Side-chain preferences of a nanobody modelled against a NIPSNAP family protein

An arginine at the edge of a cluster of aromatic rings was the most distinctive residue of the site studied here, on a NIPSNAP family protein from an Acidimicrobiia bacterium. The binder was a 116-residue nanobody. Nothing was measured, and all structures and outcomes were computed.

Target sequence: MAFYEYRRYQVVHGRMEELKDRFAEATIPMWKKAGIEPVAFFEPRIGDPNVLHYLLKWDDLGRREEIWEAFRVNPEWAAARKKSEENGPLLEGMTNEIWVPTDFSPMG

Starting nanobody, numbered sequentially rather than by an antibody scheme: EVQLVESGGGLVQAGGSLRLSCAASGSIFEDAVMGWYRQAPGKQRVVVASITDTGGARYSNSVKGRFTISRDNAKNTVYLQMNSLKPEDTAVYYCWLFEEFTDNYWGQGTQVTVSS

Folding the sequences together gives this model.
Amino acid sequence: MAFYEYRRYQVVHGRMEELKDRFAEATIPMWKKAGIEPVAFFEPRIGDPNVLHYLLKWDDLGRREEIWEAFRVNPEWAAARKKSEENGPLLEGMTNEIWVPTDFSPMG
Amino acid sequence: EVQLVESGGGLVQAGGSLRLSCAASGSIFEDAVMGWYRQAPGKQRVVVASITDTGGARYSNSVKGRFTISRDNAKNTVYLQMNSLKPEDTAVYYCWLFEEFTDNYWGQGTQVTVSS
């Protein structure tokens, strides 16, 4: 059974492109090596333009906790984060939810 | 768990200054971002200033040039020096601690009232 983690990043005004660059050049490649599976990333066409929405896929929530703990202390990630935030934070916050597909969901 | 305790709020005349402090305790992440939000009556809570563990700071446009955020990592404490205060700065000010892959933590808030 798949679990989907929805994450909502509130981005510092004017810093969305820097955040997207970090995702593409550092975060996503490092996530794939760590076993974190990104599904999709969205910016609103209508809504708050300073929000990034994205979805991760997990097969096991216990493994999720283990993988996040390992990723958090990864020195390559720490270096990438510090570089991207040398002129201040990119984010004003994050919220998340863990979703399970309904029986009628095309994503299973 | 993280606990955040604000201090330094109060009543001040327009043009005056206040310094807010927030001490963090518990399981503190060294790389956490700390900062200040505020909520005026009837309004949403909005960011005022934030600072990384290495000192990189950001300010909202409404406070830039008047407020200065700083932190003492050895004490897990963040400060907000508020100068040239205006009645529009009247709000409850909340301390905030954030780590991107873990959680947000909030203080209980401290009232700042700026009289004309």

That arginine, target Arg22, formed a salt bridge with Glu100 in the binder's CDR3, while binder Phe101 lay among target Trp31, Trp68, Phe71 and Trp77. Other CDR3 residues followed the target segment from Leu91 to Met94, mostly a strand. CDR1 met the target's helical Arg72 and Arg81, and CDR2 covered its loop around Pro89. Each trial was made from, and compared with, the best design so far, called the baseline.

The first trial combined R58N in CDR2 with N104Q in CDR3. Arg58 had rested on target Val12 and Pro89, and Asn104 had hydrogen-bonded to the target backbone at Met94. The pair was predicted to outperform the baseline and was kept. Asn58 retained only Val12, while Gln104 preserved the hydrogen bond. These contacts did not explain the gain.

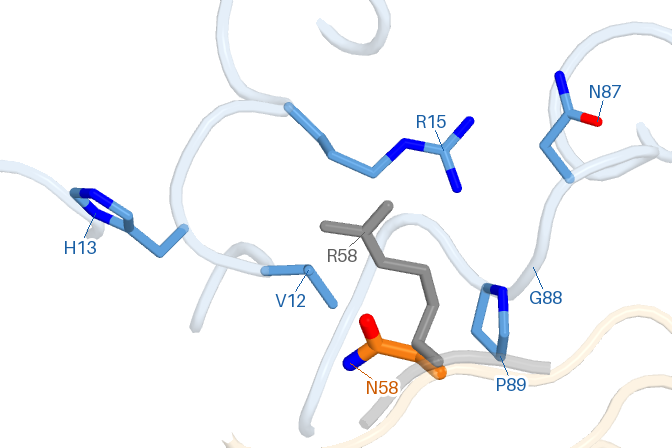
R58N near target Val12 and Pro89, with the old side chain gray, the new one orange and target residues blue. Each close-up shows one of several predicted models, with close polar atoms joined by dashes; the text goes by what most predictions agree on, which may be fewer bonds.

Trial 2 introduced S50R in CDR2 and F101E in CDR3. Ser50 had grazed target Pro89, and Phe101 had occupied the aromatic cluster. Predicted binding persisted about unchanged, and the baseline stood. In a shifted pose, Arg50 brushed target Glu92 and Gly93, while Glu101 formed a salt bridge with target Arg22 and a hydrogen bond to Thr27. New polar contacts may have offset the lost aromatic packing.

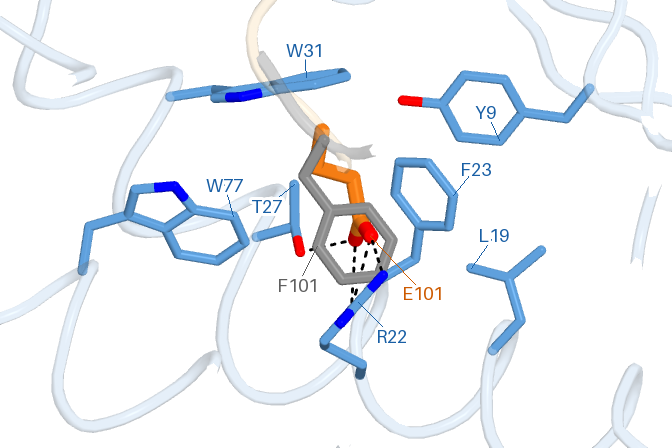
F101E among target Tyr9, Arg22, Thr27 and Trp31, with the old binder laid onto the new pose.

Trial 3 paired D31E in CDR1 with T52H in CDR2. Asp31 had formed a salt bridge with target Arg81, and Thr52 had lain against target Gly88 and Pro89. The pair appeared to impair modelled binding severely. Glu31 switched to target Arg72, His52 hydrogen-bonded to target Arg81 and Glu85, and binder Val33 and Tyr37 lost contacts. The larger side chains may have unseated their neighbours.

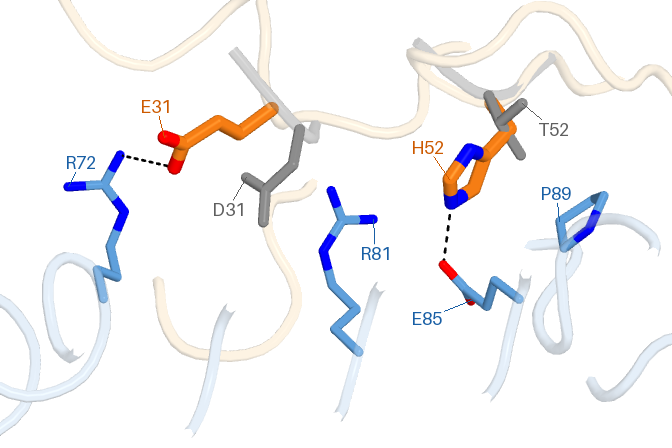
T52H and D31E near target Arg72, Arg81 and Glu85, with the old binder laid onto the new pose.

In trial 4, T52D and F101Y replaced the threonine on the target's Pro89 loop and the phenylalanine in its aromatic cluster. Together they were predicted to weaken binding greatly. No reliable pose emerged, so any cost of burying a charge or a hydroxyl remained conjecture.

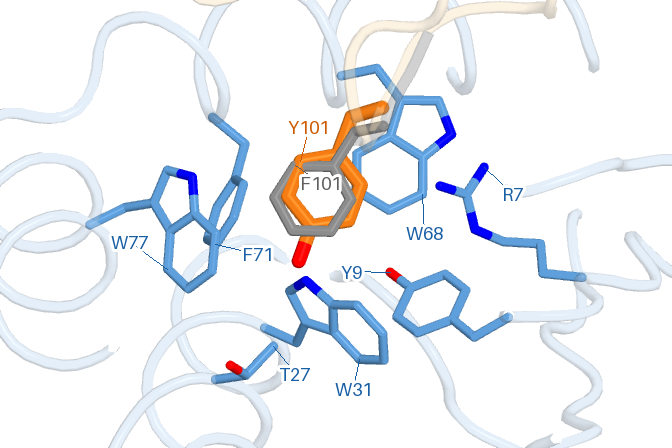
F101Y with target Trp31, Trp68, Phe71 and Trp77.

Trial 5 made two CDR3 substitutions, F98W and Q104F. Phe98 had covered target Leu91, Gly93 and Met94, and Gln104 had bonded to the Met94 backbone. The computed result was a large loss relative to the baseline. The binder could not be placed with confidence. Crowding along the strand was plausible, and a phenylalanine side chain could not replace the amide's hydrogen bond.

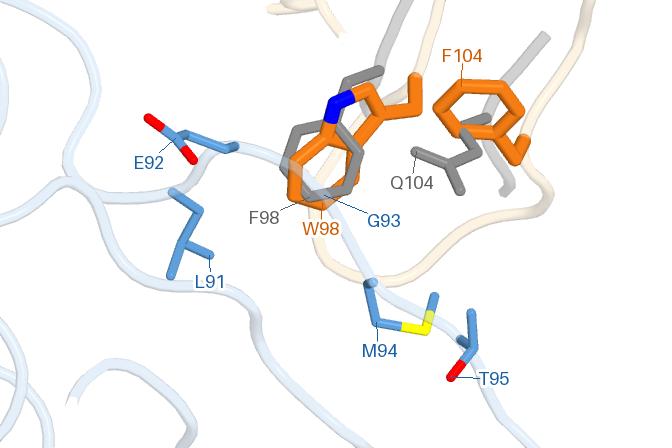
F98W and Q104F beside target Leu91 to Thr95.

Trial 6 altered the same strand contacts with F98L and Q104K. Predicted affinity declined steeply. Leu98 still met target Leu91 and Gly93, but Lys104 only skimmed the strand without the hydrogen bond, and binder Trp96 left target Glu92. Losing the amide may have loosened this edge of the interface.

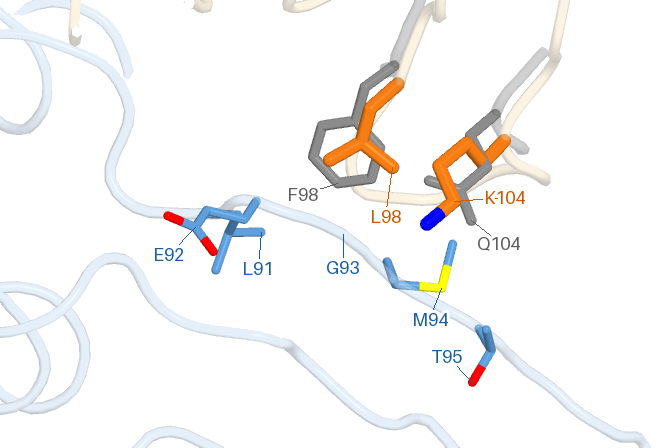
F98L and Q104K beside target Leu91, Glu92, Gly93 and Met94.

Trial 7 combined T52I, facing target Gly88 and Pro89, with Q104Y, at the hydrogen bond to target Met94. The variant was predicted to underperform the baseline by a wide margin. It gave no dependable pose, and added bulk at either position could have been responsible.

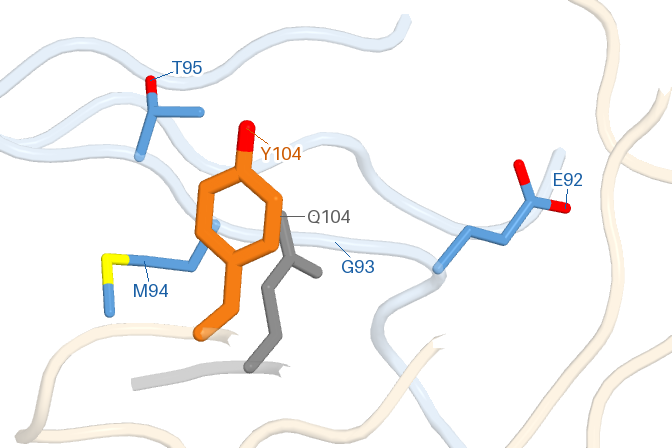
Q104Y beside target Glu92 to Thr95.

Trial 8 introduced G56Y in CDR2 together with F98S. Gly56 had lightly touched the target's Pro89 loop, and Phe98 had covered target Leu91, Gly93 and Met94. Predicted binding deteriorated. Tyr56 reached target Val12 and Pro89, and Ser98 hydrogen-bonded to the Met94 backbone, but the pose moved and the framework lost its contacts with target Glu92. The new interactions apparently failed to repay those lost.

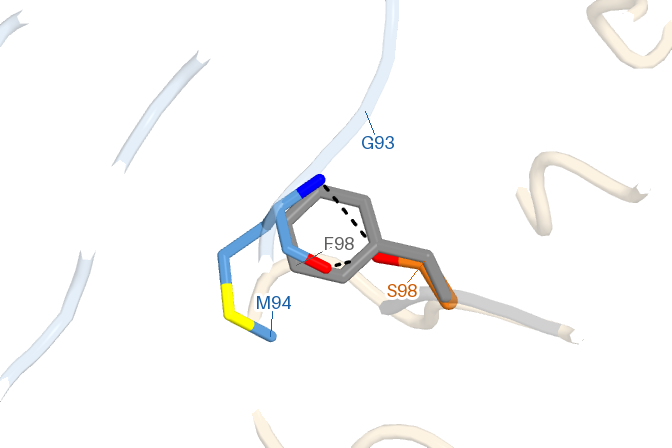
F98S near target Gly93 and Met94, with the old binder laid onto the new pose.

Trial 9 paired A57T in CDR2 with F98L. Ala57 had brushed target Asn87 to Pro89, while Phe98 had lain along the adjoining strand. The pair appeared to improve modelled binding and entered the baseline. Thr57 remained peripheral, and Leu98 sat against target Leu91 and Met94. A nonaromatic hydrophobic side chain thus seemed sufficient, which cast suspicion on Q104K in trial 6, although F98L was not tested alone.

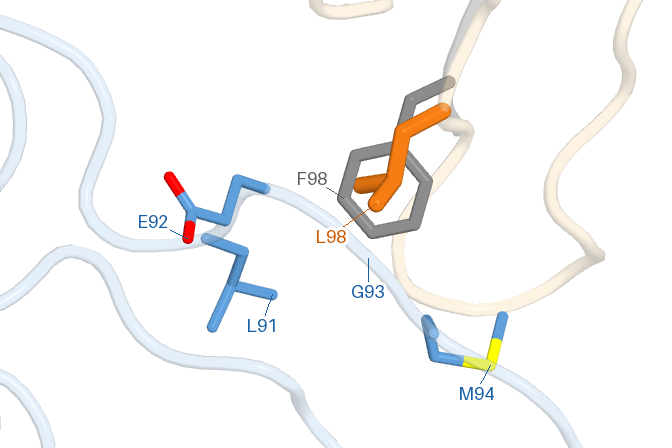
F98L beside target Leu91 to Met94.

In trial 10, D53W in CDR2 accompanied E100L. Asp53 had paired with target Arg81, while Glu100 had paired with target Arg22, hydrogen-bonded to Tyr9 and touched Leu91. The substitutions were predicted to impair binding. Trp53 found no stable partner, and Leu100 lay against target Tyr9, Trp77 and Arg81. Nonpolar packing probably compensated poorly for the lost charge pairing.

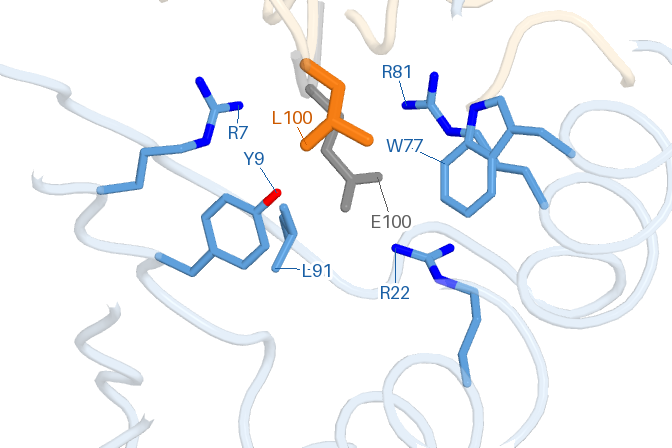
E100L among target Tyr9, Arg22, Trp77 and Arg81.

Trial 11 combined T52L with the reversion T57A. Thr52 had nestled against target Glu85, Gly88 and Pro89, and Thr57 had grazed the same loop. The computed result was a loss relative to the baseline. Leu52 kept the same partners and Ala57 stayed marginal, so the contacts offered no clear explanation.

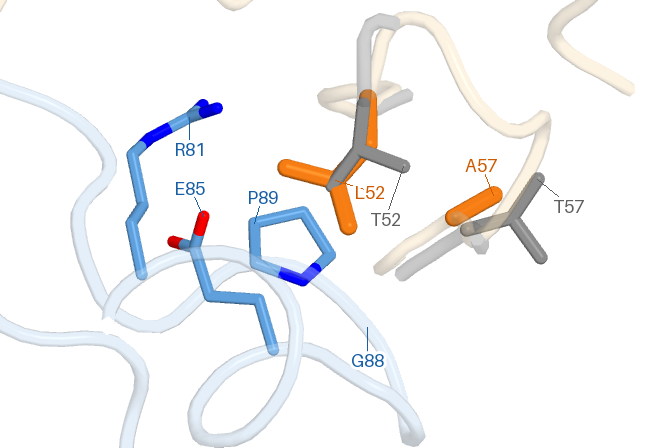
T52L and T57A near target Glu85, Gly88 and Pro89.

Trial 12 applied D31T to the aspartate paired with target Arg81, and L98V to the leucine on target Leu91 and Met94. Predicted affinity fell sharply. No trustworthy pose was obtained, but the missing charge or valine's shorter reach could have contributed.

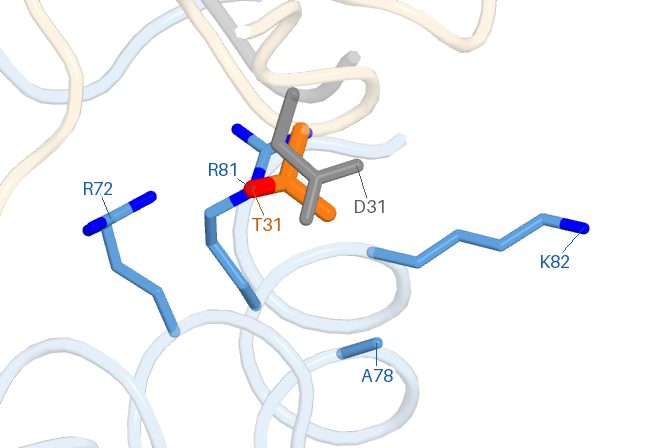
D31T near target Arg72, Arg81 and Lys82.

Trial 13 introduced S50P in CDR2 and D103N in CDR3. Ser50 had made glancing contact with target Pro89, as had Asp103 with target Met94 and Asn96. The variant was predicted to underperform the baseline. Pro50 settled against Pro89 while binder Val33 lost that contact, and Asn103 only brushed Met94. Proline, which restricts the backbone and lacks an amide hydrogen, may have distorted the base of CDR2.

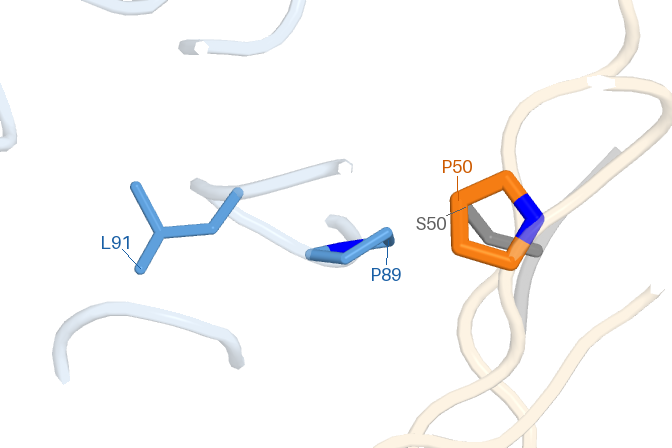
S50P near target Pro89 and Leu91.

Trial 14 paired T52R with T102E in CDR3. Thr52 had met target Glu85, Gly88 and Pro89, while Thr102 had skirted target Arg7, Arg72, Met94 and Asn96. Modelled binding deteriorated greatly. Arg52 gained a salt bridge with target Glu85 and Glu102 one with target Arg72, but Arg52 also approached the target's positive Arg81. Repulsion and bulk may have outweighed the new pairings.

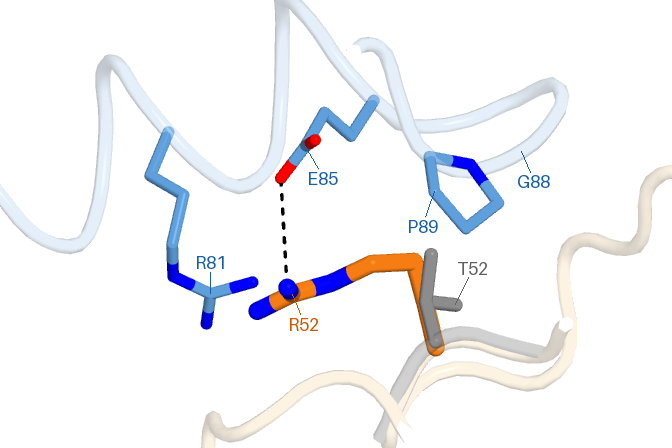
T52R among target Arg81, Glu85, Gly88 and Pro89.

In trial 15, T52L accompanied Q104S. Thr52 had rested on the target's Pro89 loop, and Gln104 had touched target Gly93 while bonding to Met94. The pair appeared to impair predicted binding severely, and its pose was uncertain. The loss was larger than with T52L in trial 11, suggesting that serine was too short to replace glutamine.

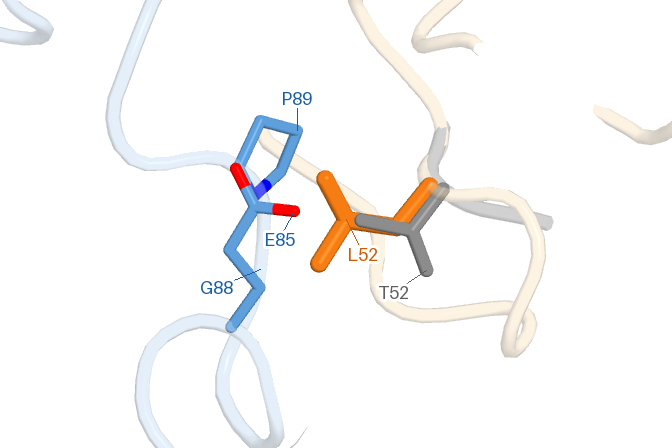
T52L near target Glu85, Gly88 and Pro89, with the variant laid onto the earlier design's pose.

Trial 16 introduced E100R and F101K. Glu100 had engaged target Tyr9 and Arg22, Phe101 had filled the aromatic cluster, and both had made backbone hydrogen bonds to target Arg7. Binding was predicted to be far weaker. No convincing pose resulted, perhaps because positive charges were unwelcome near Arg22.

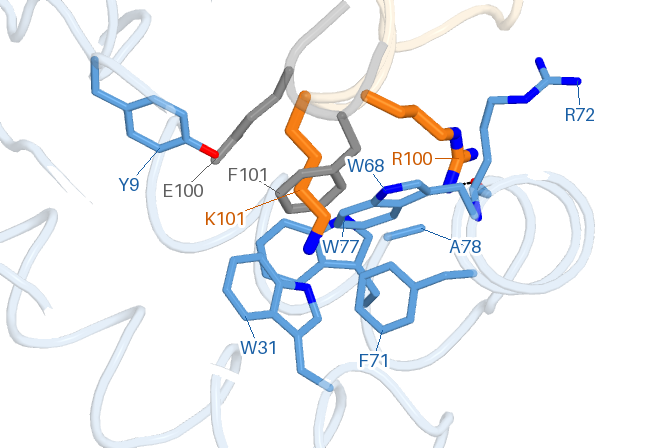
F101K and E100R with target Tyr9, Trp31, Trp68, Phe71 and Trp77.

Trial 17 combined N58I with E100D. Asn58 had only fringed target Val12, Pro89 and Glu92, whereas Glu100 had held target Tyr9 and Arg22. The computed result was a large loss. Ile58 packed against Val12 and Pro89, but Asp100 exchanged its former partners for a hydrogen bond to target Trp77, and binder Phe101 left target Phe71. Aspartate, one methylene shorter, probably could not reach Arg22.

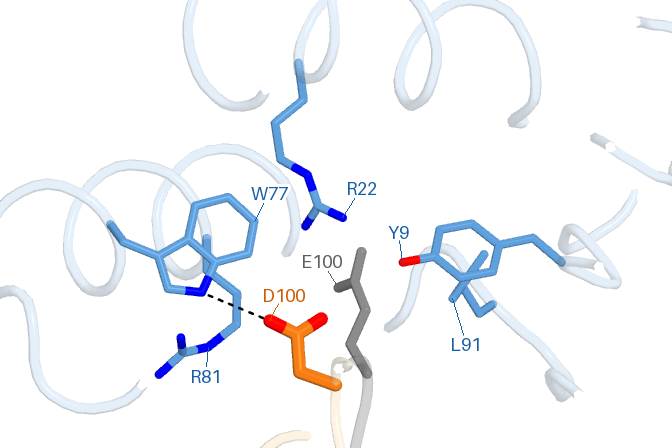
E100D among target Tyr9, Arg22 and Trp77.

Trial 18 paired G56A in CDR2 with E99Q in CDR3. Gly56 had grazed target Gly88 and Pro89, and Glu99, originally paired with target Arg72, by then only brushed Met94. Predicted affinity improved, and the variant became the baseline. Ala56 lightly touched target Glu85 to Pro89, Gln99 stayed marginal, and binder Thr52 left Gly88. Alanine may have steadied CDR2, but the contacts did not establish a cause.

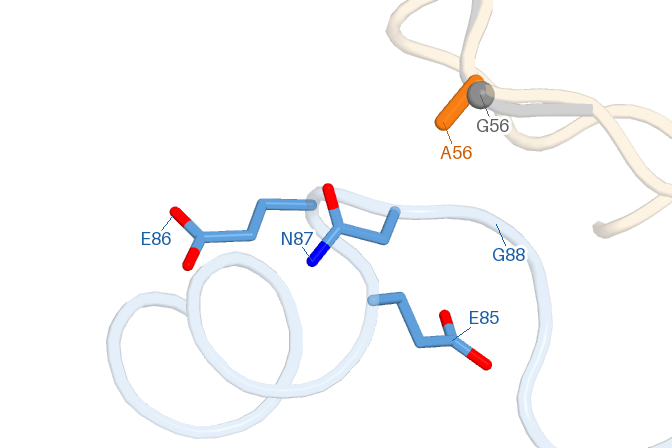
G56A beside target Glu85 to Gly88.

Trial 19 combined F29H in CDR1 with E100D. Phe29 had leaned on target Arg72, and Glu100 had engaged target Arg7, Tyr9, Arg22 and Leu91. The pair was predicted to underperform the baseline. His29 kept the contact with Arg72, and Asp100 turned to form a salt bridge with that same arginine. Again, the shorter acid seemed unable to reproduce glutamate's interactions.

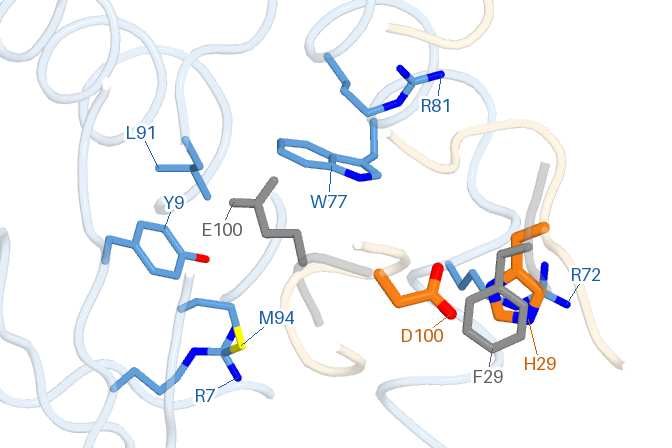
E100D and F29H near target Arg7, Tyr9 and Arg72.

The best design overall came from trial 18 and carried G56A, A57T, R58N, F98L, E99Q and N104Q. It was predicted to bind far better than the starting nanobody, with a confidently modelled interface. Because the substitutions arrived in pairs, none could be credited individually.

Final sequence: EVQLVESGGGLVQAGGSLRLSCAASGSIFEDAVMGWYRQAPGKQRVVVASITDTGATNYSNSVKGRFTISRDNAKNTVYLQMNSLKPEDTAVYYCWLLQEFTDQYWGQGTQVTVSS

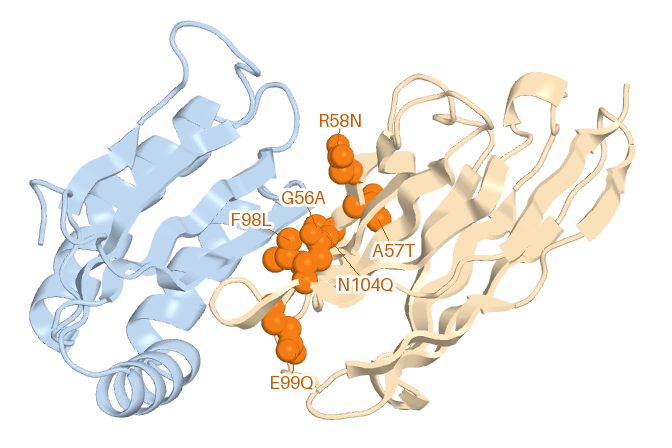
The final complex, with the target pale blue, the binder pale orange and side chains that differ from the start as orange spheres.

Taken together, the predictions favored an interface anchored by CDR3. They preferred glutamate at binder position 100, long enough to reach target Tyr9 and Arg22, and retained phenylalanine at 101 in the aromatic cluster, although a variant with glutamate there held level in another pose. Along the target strand, they favored a medium-sized hydrophobic residue such as leucine at binder position 98, and an amide at 104 to hydrogen-bond with the Met94 backbone.

Elsewhere, the favored binder kept Phe29 against target Arg72, Asp31 paired with target Arg81, and a compact Thr52 against target Glu85 and Pro89, with modest, neutral side chains at binder positions 56 to 58. Subject to the ambiguity of paired substitutions, the predictions argued against replacing the binder's Thr52, shortening or removing its acid at 100, abandoning its amide at 104, or placing very small or very large residues at 98. Predicted gains came from modest changes around a preserved core, and new salt bridges alone were no assurance of improvement.